Our target is a homolog of stage 0 sporulation protein A from Eubacteriales, possibly a single domain of that protein. The site we care about is a hydrophobic helix face lying beside an acidic pocket and its surrounding loops.

Here is the target's sequence: MVNGVLIVDDAAFMRLMLREVLQSADIPVAGEAATGDEGIFKYKSLNPDIVILDLTMPGTDGLNVLRILKSMNKDARVIICSSMGQKEIVKEAIKLGADAFIVKPFHANKVIETVQLVYSKSDV

And here is the 63-residue minibinder we start from: RFRRIMSDEELKEFKELIIAEMIKVLRRIRDDDEDDDDRIISMIEKLIQGLEFLLEMLRQRAR

Computed backbone of the complex, before any changes:
């Protein structure tokens, strides 16, 4: 348990919603980031258990952020969020080692279930 | 029960953030000379997500 989830999404309302959804299920939020670079920095400084990474952030190559996180820690747990559901982006994220994905728009329960599933697969 | 994911203050902030983002997106659509359609669609999908969540919170409070 217990370092929690880092939320990486450029939209402040999305981060607020995700934080409150996760907290409602007693899942700690380790931190938030509005850009890919901030996400990478906070991953290192906060040691979150899981990252929820938005792939649609403007000005950010989200797949490259995923690649960098996995290069920093091959066991990094990354859930990607895509607003497009495009198979090519999802396939590349899986190749890079993404642990799960969520397609927008999603319900609160989908976020909770996905995070709980990723926690349950693992530990170390 | 599971009725209050957000406090009243958090809900007020959530509303303000969504309204600000809607204004930004509508301005980009109105002024669209060079915007990527896929980017605009992604922003709209985030807004739909936020508005559906807001509507759910408001309905729970109105019961």
């Amino acid at each position: 348990m217990v370092n929690g989830v880092l939320i990486v999404d450029d939209a402040a309302f999305m981060r607020l919603m995700l934080r409150e959804v996760l907290q409602s299920a007693d899942i700690p939020v380790a931190g938030e980031a509005a850009t890919g670079d901030e996400g990478i920095f906070k991953y290192k400084s906060l040691n979150p258990d899981i990252v929820i990474l938005d792939l649609t952030m403007p000005g950010t190559d989200g797949l490259n952020v995923l690649r960098i996180l996995k290069s920093m820690n091959k066991d990094a747990r990354v859930i990607i969020c895509s607003s497009m559901g495009q198979k090519e982006i999802v396939k590349e994220a899986i190749k890079l080692g993404a642990d799960a994905f969520i397609v927008k728009p999603f319900h609160a329960n989908k976020v909770i279930e996905t995070v709980q599933l990723v926690y349950s697969k693992s530990d170390v | 029960r599971f009725r209050r994911i957000m406090s009243d203050e958090e809900l007020k902030e959530f509303k303000e953030l969504i309204i600000a983002e809607m204004i930004k997106v509508l301005r980009r659509i109105r002024d669209d000379d060079e915007d990527d359609d896929d980017r605009i669609i992604s922003m709209i999908e985030k807004l739909i997500q936020g508005l559906e969540f807001l509507l759910e919170m408001l309905r729970q409070r109105a019961r």

Every structure and every shift in binding that follows comes from computation, with nothing measured at the bench.

On the target, the helix presents F13, M14, L16, M17 and V21, with E20 at its edge. The pocket holds D9, D10 and D54 next to K104. The binder's opening loop and first helix lie against the target helix, while its second helix runs across both the pocket and the hydrophobic face. Each variant is made from the best design so far, which we call the working design, and is compared with it.

We begin with E21R/D38E, which the model finds far less likely to bind. In the starting design, E21 on the binder's first helix rests against target F13, while D38 on the second has no lasting contact. The variant cannot be placed on the target with confidence, so we have no new contacts to read. Reversing a charge beside F13 looks like the bigger disturbance, but the two mutations are not separated.

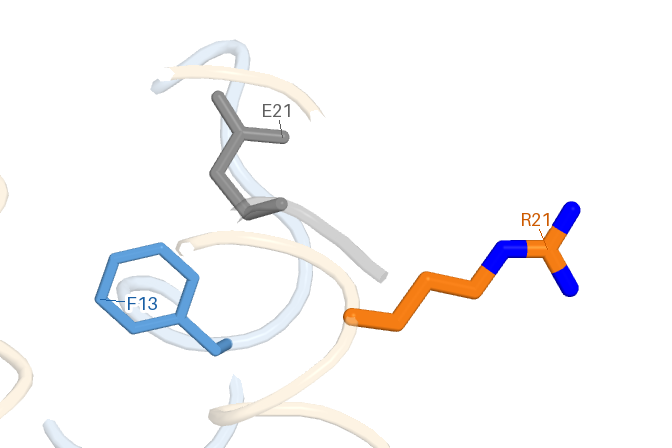
E21R near target F13, with the variant laid onto the earlier design's pose, the old side chain in gray, the new one in orange and the target in blue. Only one of the repeated predictions is pictured each time, with dashes for its possible hydrogen bonds; a bond that most other predictions lack is treated as absent in the text.

Next comes R39F, and predicted binding becomes much less likely. Binder R39, on the second helix, lies against P58 in a target loop. An aromatic ring can sit well on a proline, yet here the model settles on no reliable arrangement. Perhaps this spot near the acidic pocket needs arginine's charge or flexibility.

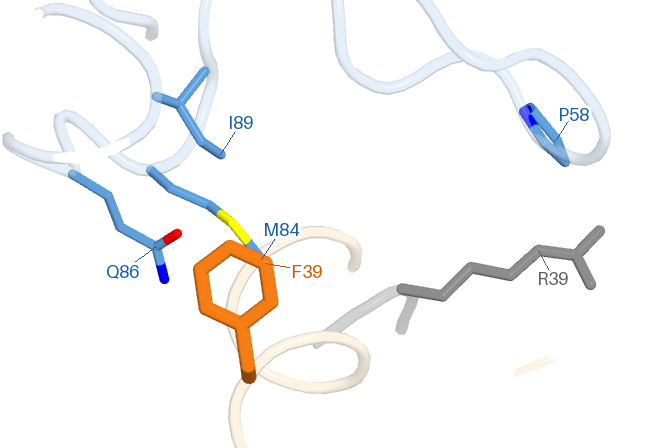
R39F laid onto the earlier design's pose, with target P58, M84, Q86 and I89.

With E10N/D38Y, the design is less likely to bind, by the model. Binder E10, on the first helix, sits uncomfortably close to another acid, target E20, and asparagine replaces that repulsion with a hydrogen bond. Position 38 still makes no steady contact. Elsewhere, though, binder M6 comes away from target L16, binder S42 from target T56, and binder K46 loses its packing against target K104. Those losses may outweigh the local repair, although we cannot say which mutation causes them.

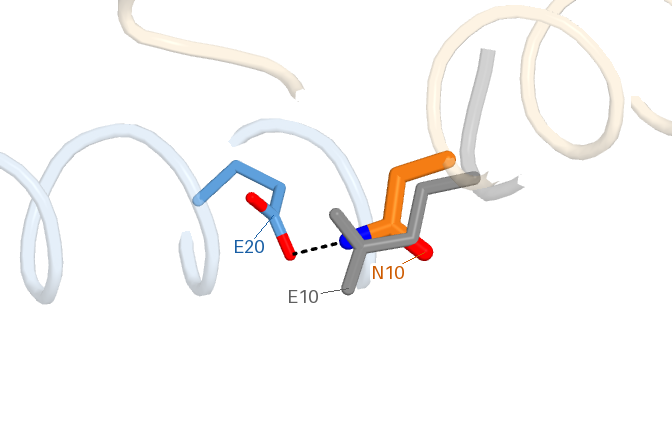
E10N beside target E20.

Now take Q49T/F53Y, both on the second helix. The model rates this variant more likely to bind. Like the glutamine before it, binder T49 hydrogen-bonds to the backbone of target F106 and touches target M14, M17 and F106, though it gives up P105. Binder Y53 keeps the ring against target M17 and V21 and also reaches A108. Meanwhile binder E45 gains contact with target K104 and P105. A shorter side chain and a longer ring may together seat the helix better. Both mutations enter the working design.

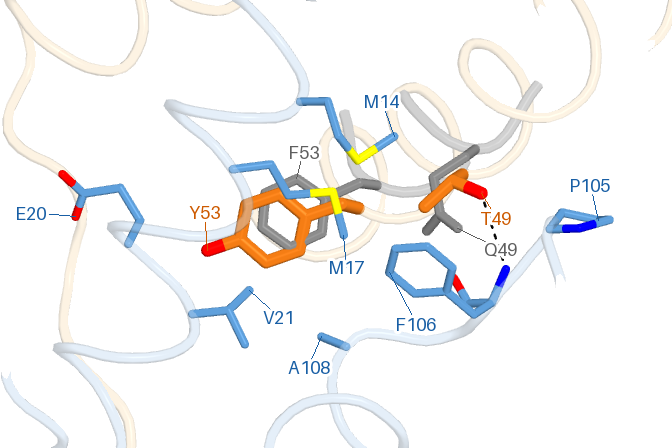
Q49T/F53Y among target M14, M17, V21, P105, F106 and A108.

L17V leaves the computed likelihood of binding about where it is. On the first helix, binder L17 touches target A12 and F13. The smaller valine reaches only F13, and binder K46 picks up a contact with that same ring. The A12 contact seems expendable, but with no clear gain, leucine stays.

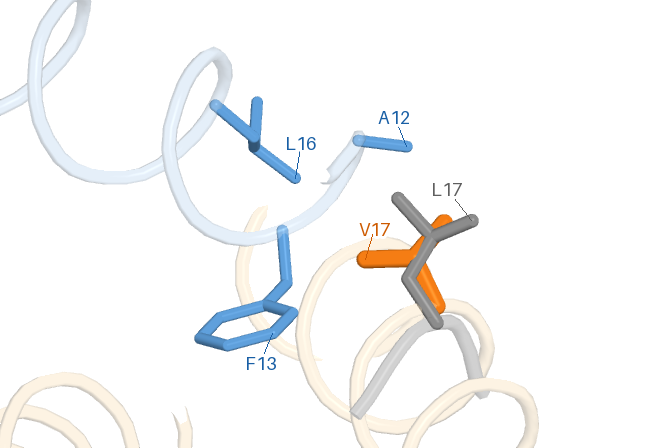
L17V with target A12, F13 and L16.

What about K46R? By the model, it makes binding less likely. Binder K46 reaches from the second helix into the pocket and forms salt bridges with target D9, D10 and D54. Arginine keeps D10 and D54 but loses D9, while adding a hydrogen bond to target T56 and contacts with A11 and F13. Binder R39 also leaves target P58, and binder E45 no longer packs against target S83. The charge is the same, so the likely trouble is that the broader guanidinium group fits differently and unsettles its neighbours.

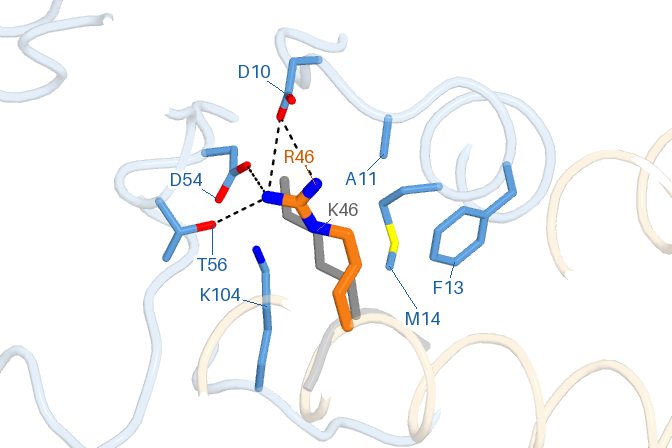
K46R with target D10, A11, F13, M14, D54, T56 and K104.

The pair F14L/L47Y is far less likely to bind in the prediction. Binder F14, on the first helix, covers target F13, L16 and M17, and binder L47 meets F13 from the second. With one shrunk and the other made larger and more polar, no dependable complex emerges. The packing around target F13 is probably disturbed, but this variant alone cannot tell us by which change.

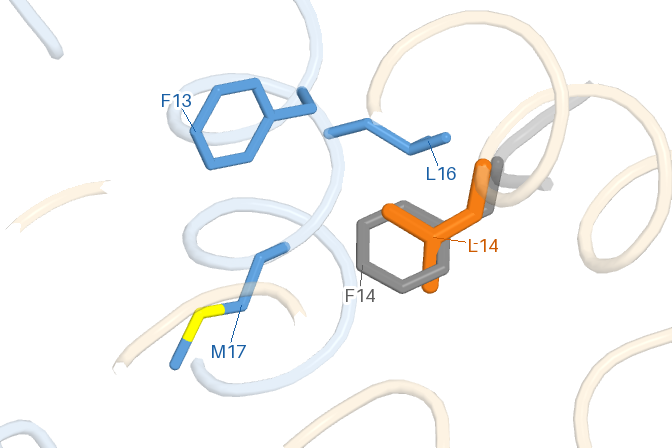
F14L against target F13, L16 and M17.

For M6E/L17A, the modelled chance of binding falls sharply. Binder M6, in the opening loop, lies on target L16 and E20, and binder L17 on target A12 and F13. Again the variant has no trustworthy placement. Glutamate would bring a negative charge toward target E20, and alanine would strip away hydrophobic cover, so either or both could be responsible.

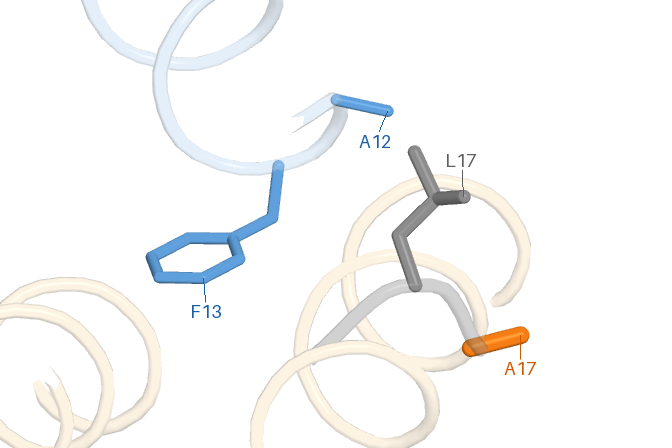
L17A laid onto the earlier design's pose, near target A12 and F13.

We turn to E21T/E45D, which comes out of the model much less likely to bind. In the working design, binder E21 leans on target F13, and binder E45, on the second helix, hydrogen-bonds to target S83 while lying against S83, K104 and P105. Both replacements are shorter and may fall short of their partners, but the variant's position is too uncertain for us to check.

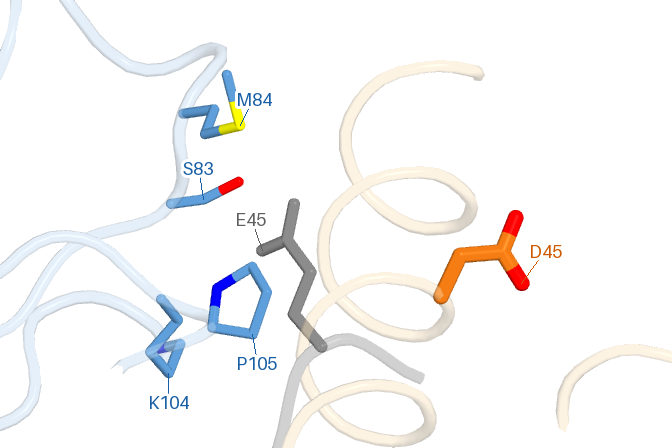
E45D laid onto the earlier design's pose, with target S83, M84, K104 and P105.

E21I on its own lowers the predicted likelihood of binding. You might expect a hydrophobic side chain to suit target F13, and isoleucine does touch the ring, as glutamate does. Binder K46 gains a contact there too. The contacts do not explain this loss, and we keep glutamate.

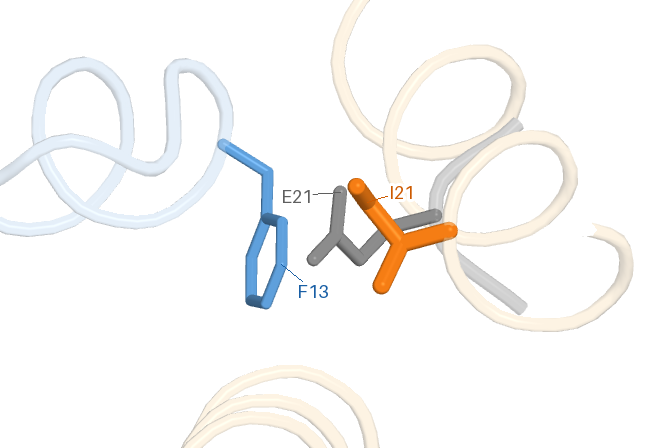
E21I beside target F13.

With R4I/K46N, the model sees binding as about equally likely. Binder R4, in the opening loop, hydrogen-bonds to target Q23 and touches S24, and isoleucine holds neither. Binder N46 gives up the salt bridges in the pocket, but it hydrogen-bonds to target K104, where lysine puts one positive charge near another, and it lies against target F13, M14 and K104. Binder F2 also finds target N109. Gains and losses may cancel, which suggests that the salt bridges can be traded for other interactions. Neither mutation is carried forward.

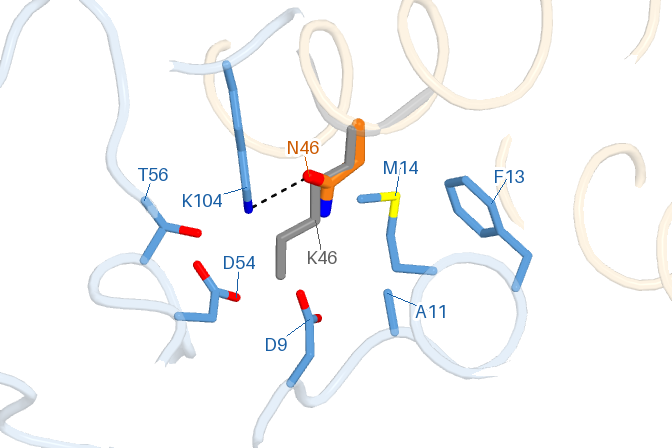
K46N with target D9, F13, M14, D54, T56 and K104.

Now we have E45D alone, and the design is far less likely to bind, by the model. Aspartate keeps the charge, the hydrogen bond to target S83 and the contacts with target K104 and P105. Only the packing against S83 goes. That is a small visible change for so large an effect. One reading is that glutamate's extra methylene lets it make the hydrogen bond without pulling the binder's helix out of its preferred position.

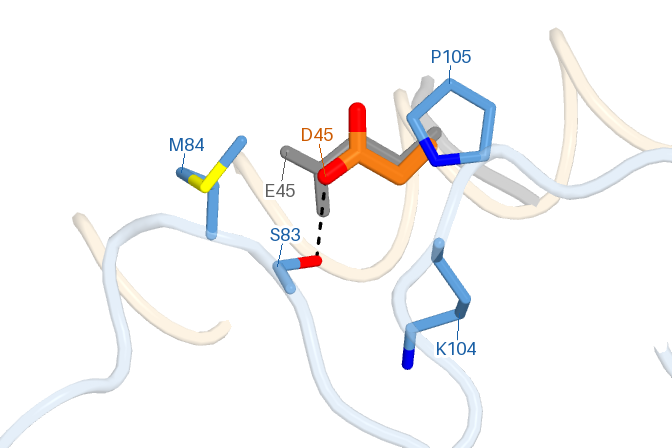
E45D with target S83, M84, K104 and P105.

E10L/S42D raises the computed chance of binding. Binder L10 only grazes target L16 and E20, but it removes the negative charge that faces E20. On the second helix, binder D42 retains serine's hydrogen bond and packing with target T56, and adds a hydrogen bond to target S83 and a salt bridge to K104, at the price of sitting near target D54. Binder R39 also forms a salt bridge with target D10. Better charge matching at both places is a plausible reason, though we cannot divide the credit. This becomes the working design.

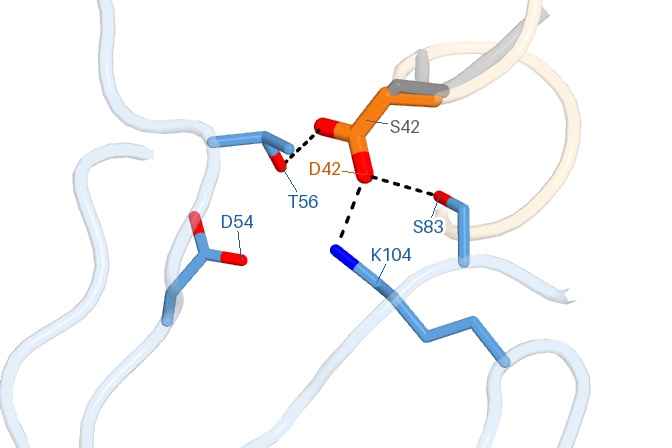
S42D among target D54, T56, S83 and K104.

On that background, F14L by itself makes no real difference to how likely the model finds binding. Leucine still covers target F13 and L16 and loses M17, which binder T49 and Y53 cover in the working design. A ring therefore seems optional here. That points suspicion at L47Y in the earlier pair, although the background has changed since then. The binder keeps F14.

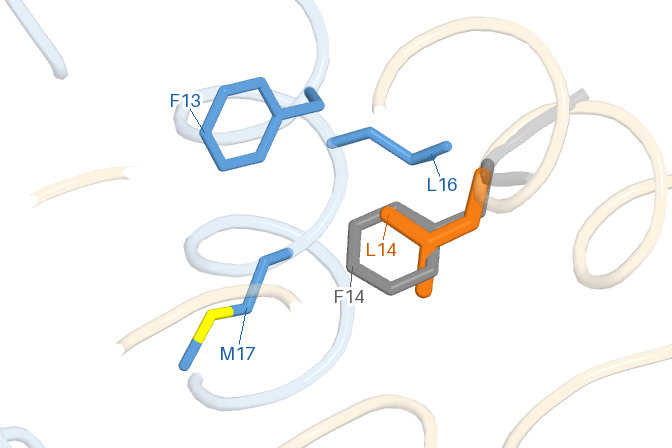
F14L with target F13, L16 and M17.

Then there is I19K, on the first helix, which the model judges more likely to bind. Neither isoleucine nor lysine makes lasting contact with the target, and the only change at the interface is that binder D42 loses its hydrogen bond to target S83. So the contacts offer no explanation. Lysine might help the binder's own helix or its overall charge, but that is a guess. K19 joins the working design.

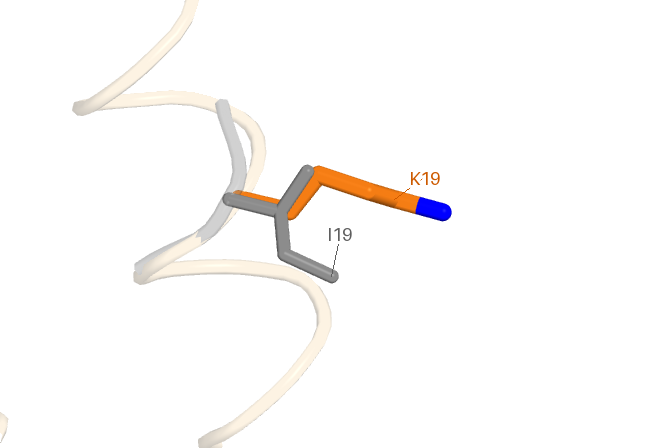
I19K, with no target residue close enough to be drawn.

I5R/E45D is predicted to be less likely to bind. By now position 5, in the binder's opening loop, has no steady partner with either side chain. Binder D45 again keeps the hydrogen bond to target S83 without packing against it. In addition, binder R39 loses its salt bridge to target D10, and binder E21 comes close to that same acid. The direction agrees with E45D alone, though the drop is milder, and the part played by I5R is unclear.

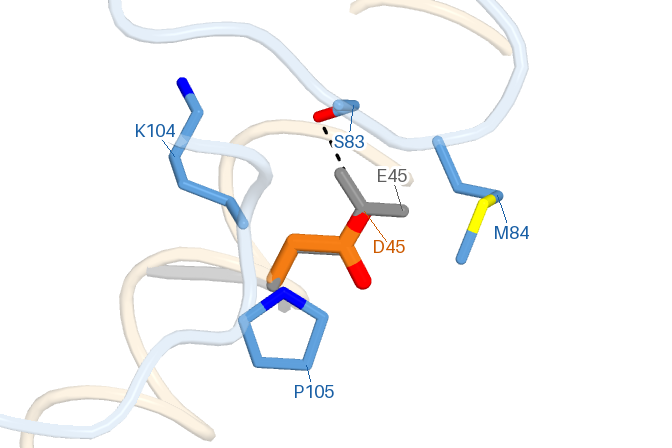
E45D near target S83, M84, K104 and P105.

Under D31N/E45D, binding becomes far less likely in the model. Position 31, on the binder's first helix, holds no contact before or after. Binder D45 shows the same lost packing on target S83, and binder E21 again approaches target D10. Binder D42 recovers its hydrogen bond to S83, evidently without making up the difference. Given its effect alone, E45D is the probable cause.

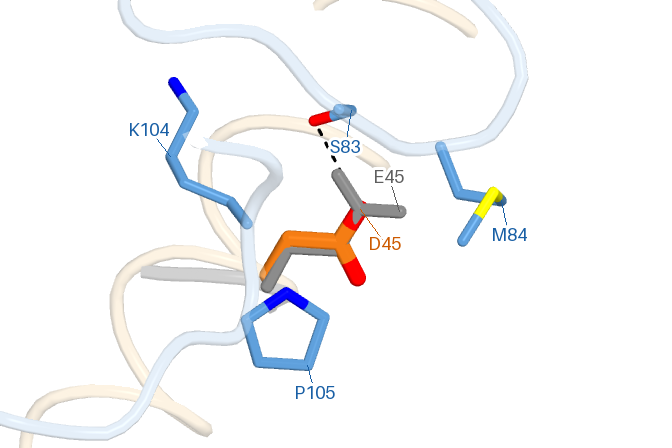
E45D and the surrounding target residues S83, M84, K104 and P105.

Consider K46I/Y53W, for which the modelled likelihood of binding drops steeply. Binder I46 still touches target F13, M14 and K104, but it offers the pocket neither salt bridges nor the hydrogen bond that asparagine can make. Binder D42 loses its salt bridge to target K104, along with its unfavorable closeness to D54. Binder W53 keeps target M17 and V21 but trades A108 for L16 and E20. Leaving the pocket's charges without partners is an attractive explanation, though the bulkier ring may contribute as well.

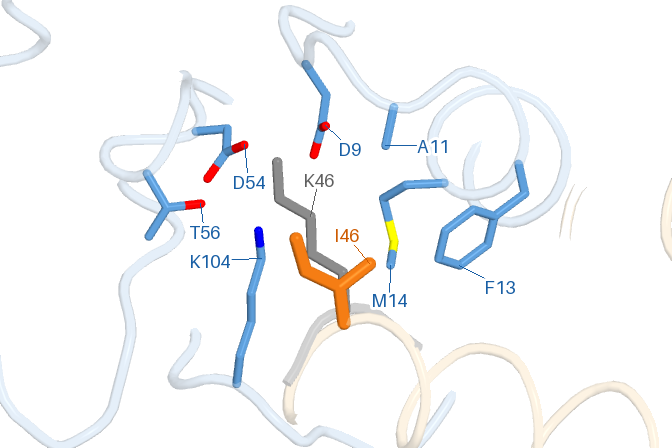
K46I with target D9, F13, M14, D54, T56 and K104.

The best design overall is therefore the one carrying E10L/I19K/S42D/Q49T/F53Y. By the model, it is far more likely to bind than the starting design, and its interface is predicted with confidence.

Here is its sequence: RFRRIMSDELLKEFKELIKAEMIKVLRRIRDDDEDDDDRIIDMIEKLITGLEYLLEMLRQRAR

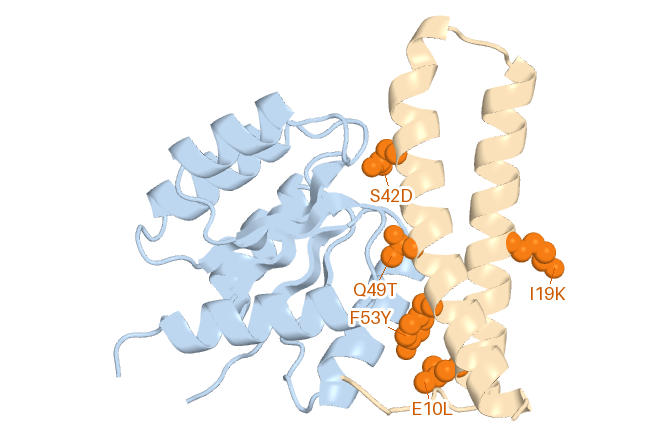
The whole final complex, with the target in pale blue, the binder in pale orange and the side chains that differ from the start as orange spheres.

So what does this target want from a binder? On its helix, the predictions favor hydrophobic cover for F13, L16 and M17, supplied by binder M6, F14, L17, I18 and L47. Leucine at 14 or valine at 17 is tolerated. Further along, they favor binder T49 and Y53 as a pair, a small polar residue bonded to the backbone of target F106 and a ring spanning target M17, V21 and A108.

Around the pocket, they favor polar side chains of the proper length. The clearest case is glutamate at binder 45, against target S83. Arginine at 39 faces target D10 and P58, and lysine at 46 meets the target's aspartates, with asparagine a possible alternative, seen only alongside R4I. Aspartate at 42, facing target K104, is favored together with an uncharged leucine at 10, beside target E20. Away from the interface, lysine at 19 helps for reasons we cannot see.

The predictions argue against shortening binder 45 to aspartate, and against phenylalanine at 39, arginine at 46 or isoleucine at 21. Less certainly, because these changes come only in pairs, they also warn against an acid at 6, alanine at 17, a hydrophobic side chain at 46, tyrosine at 47 and tryptophan at 53.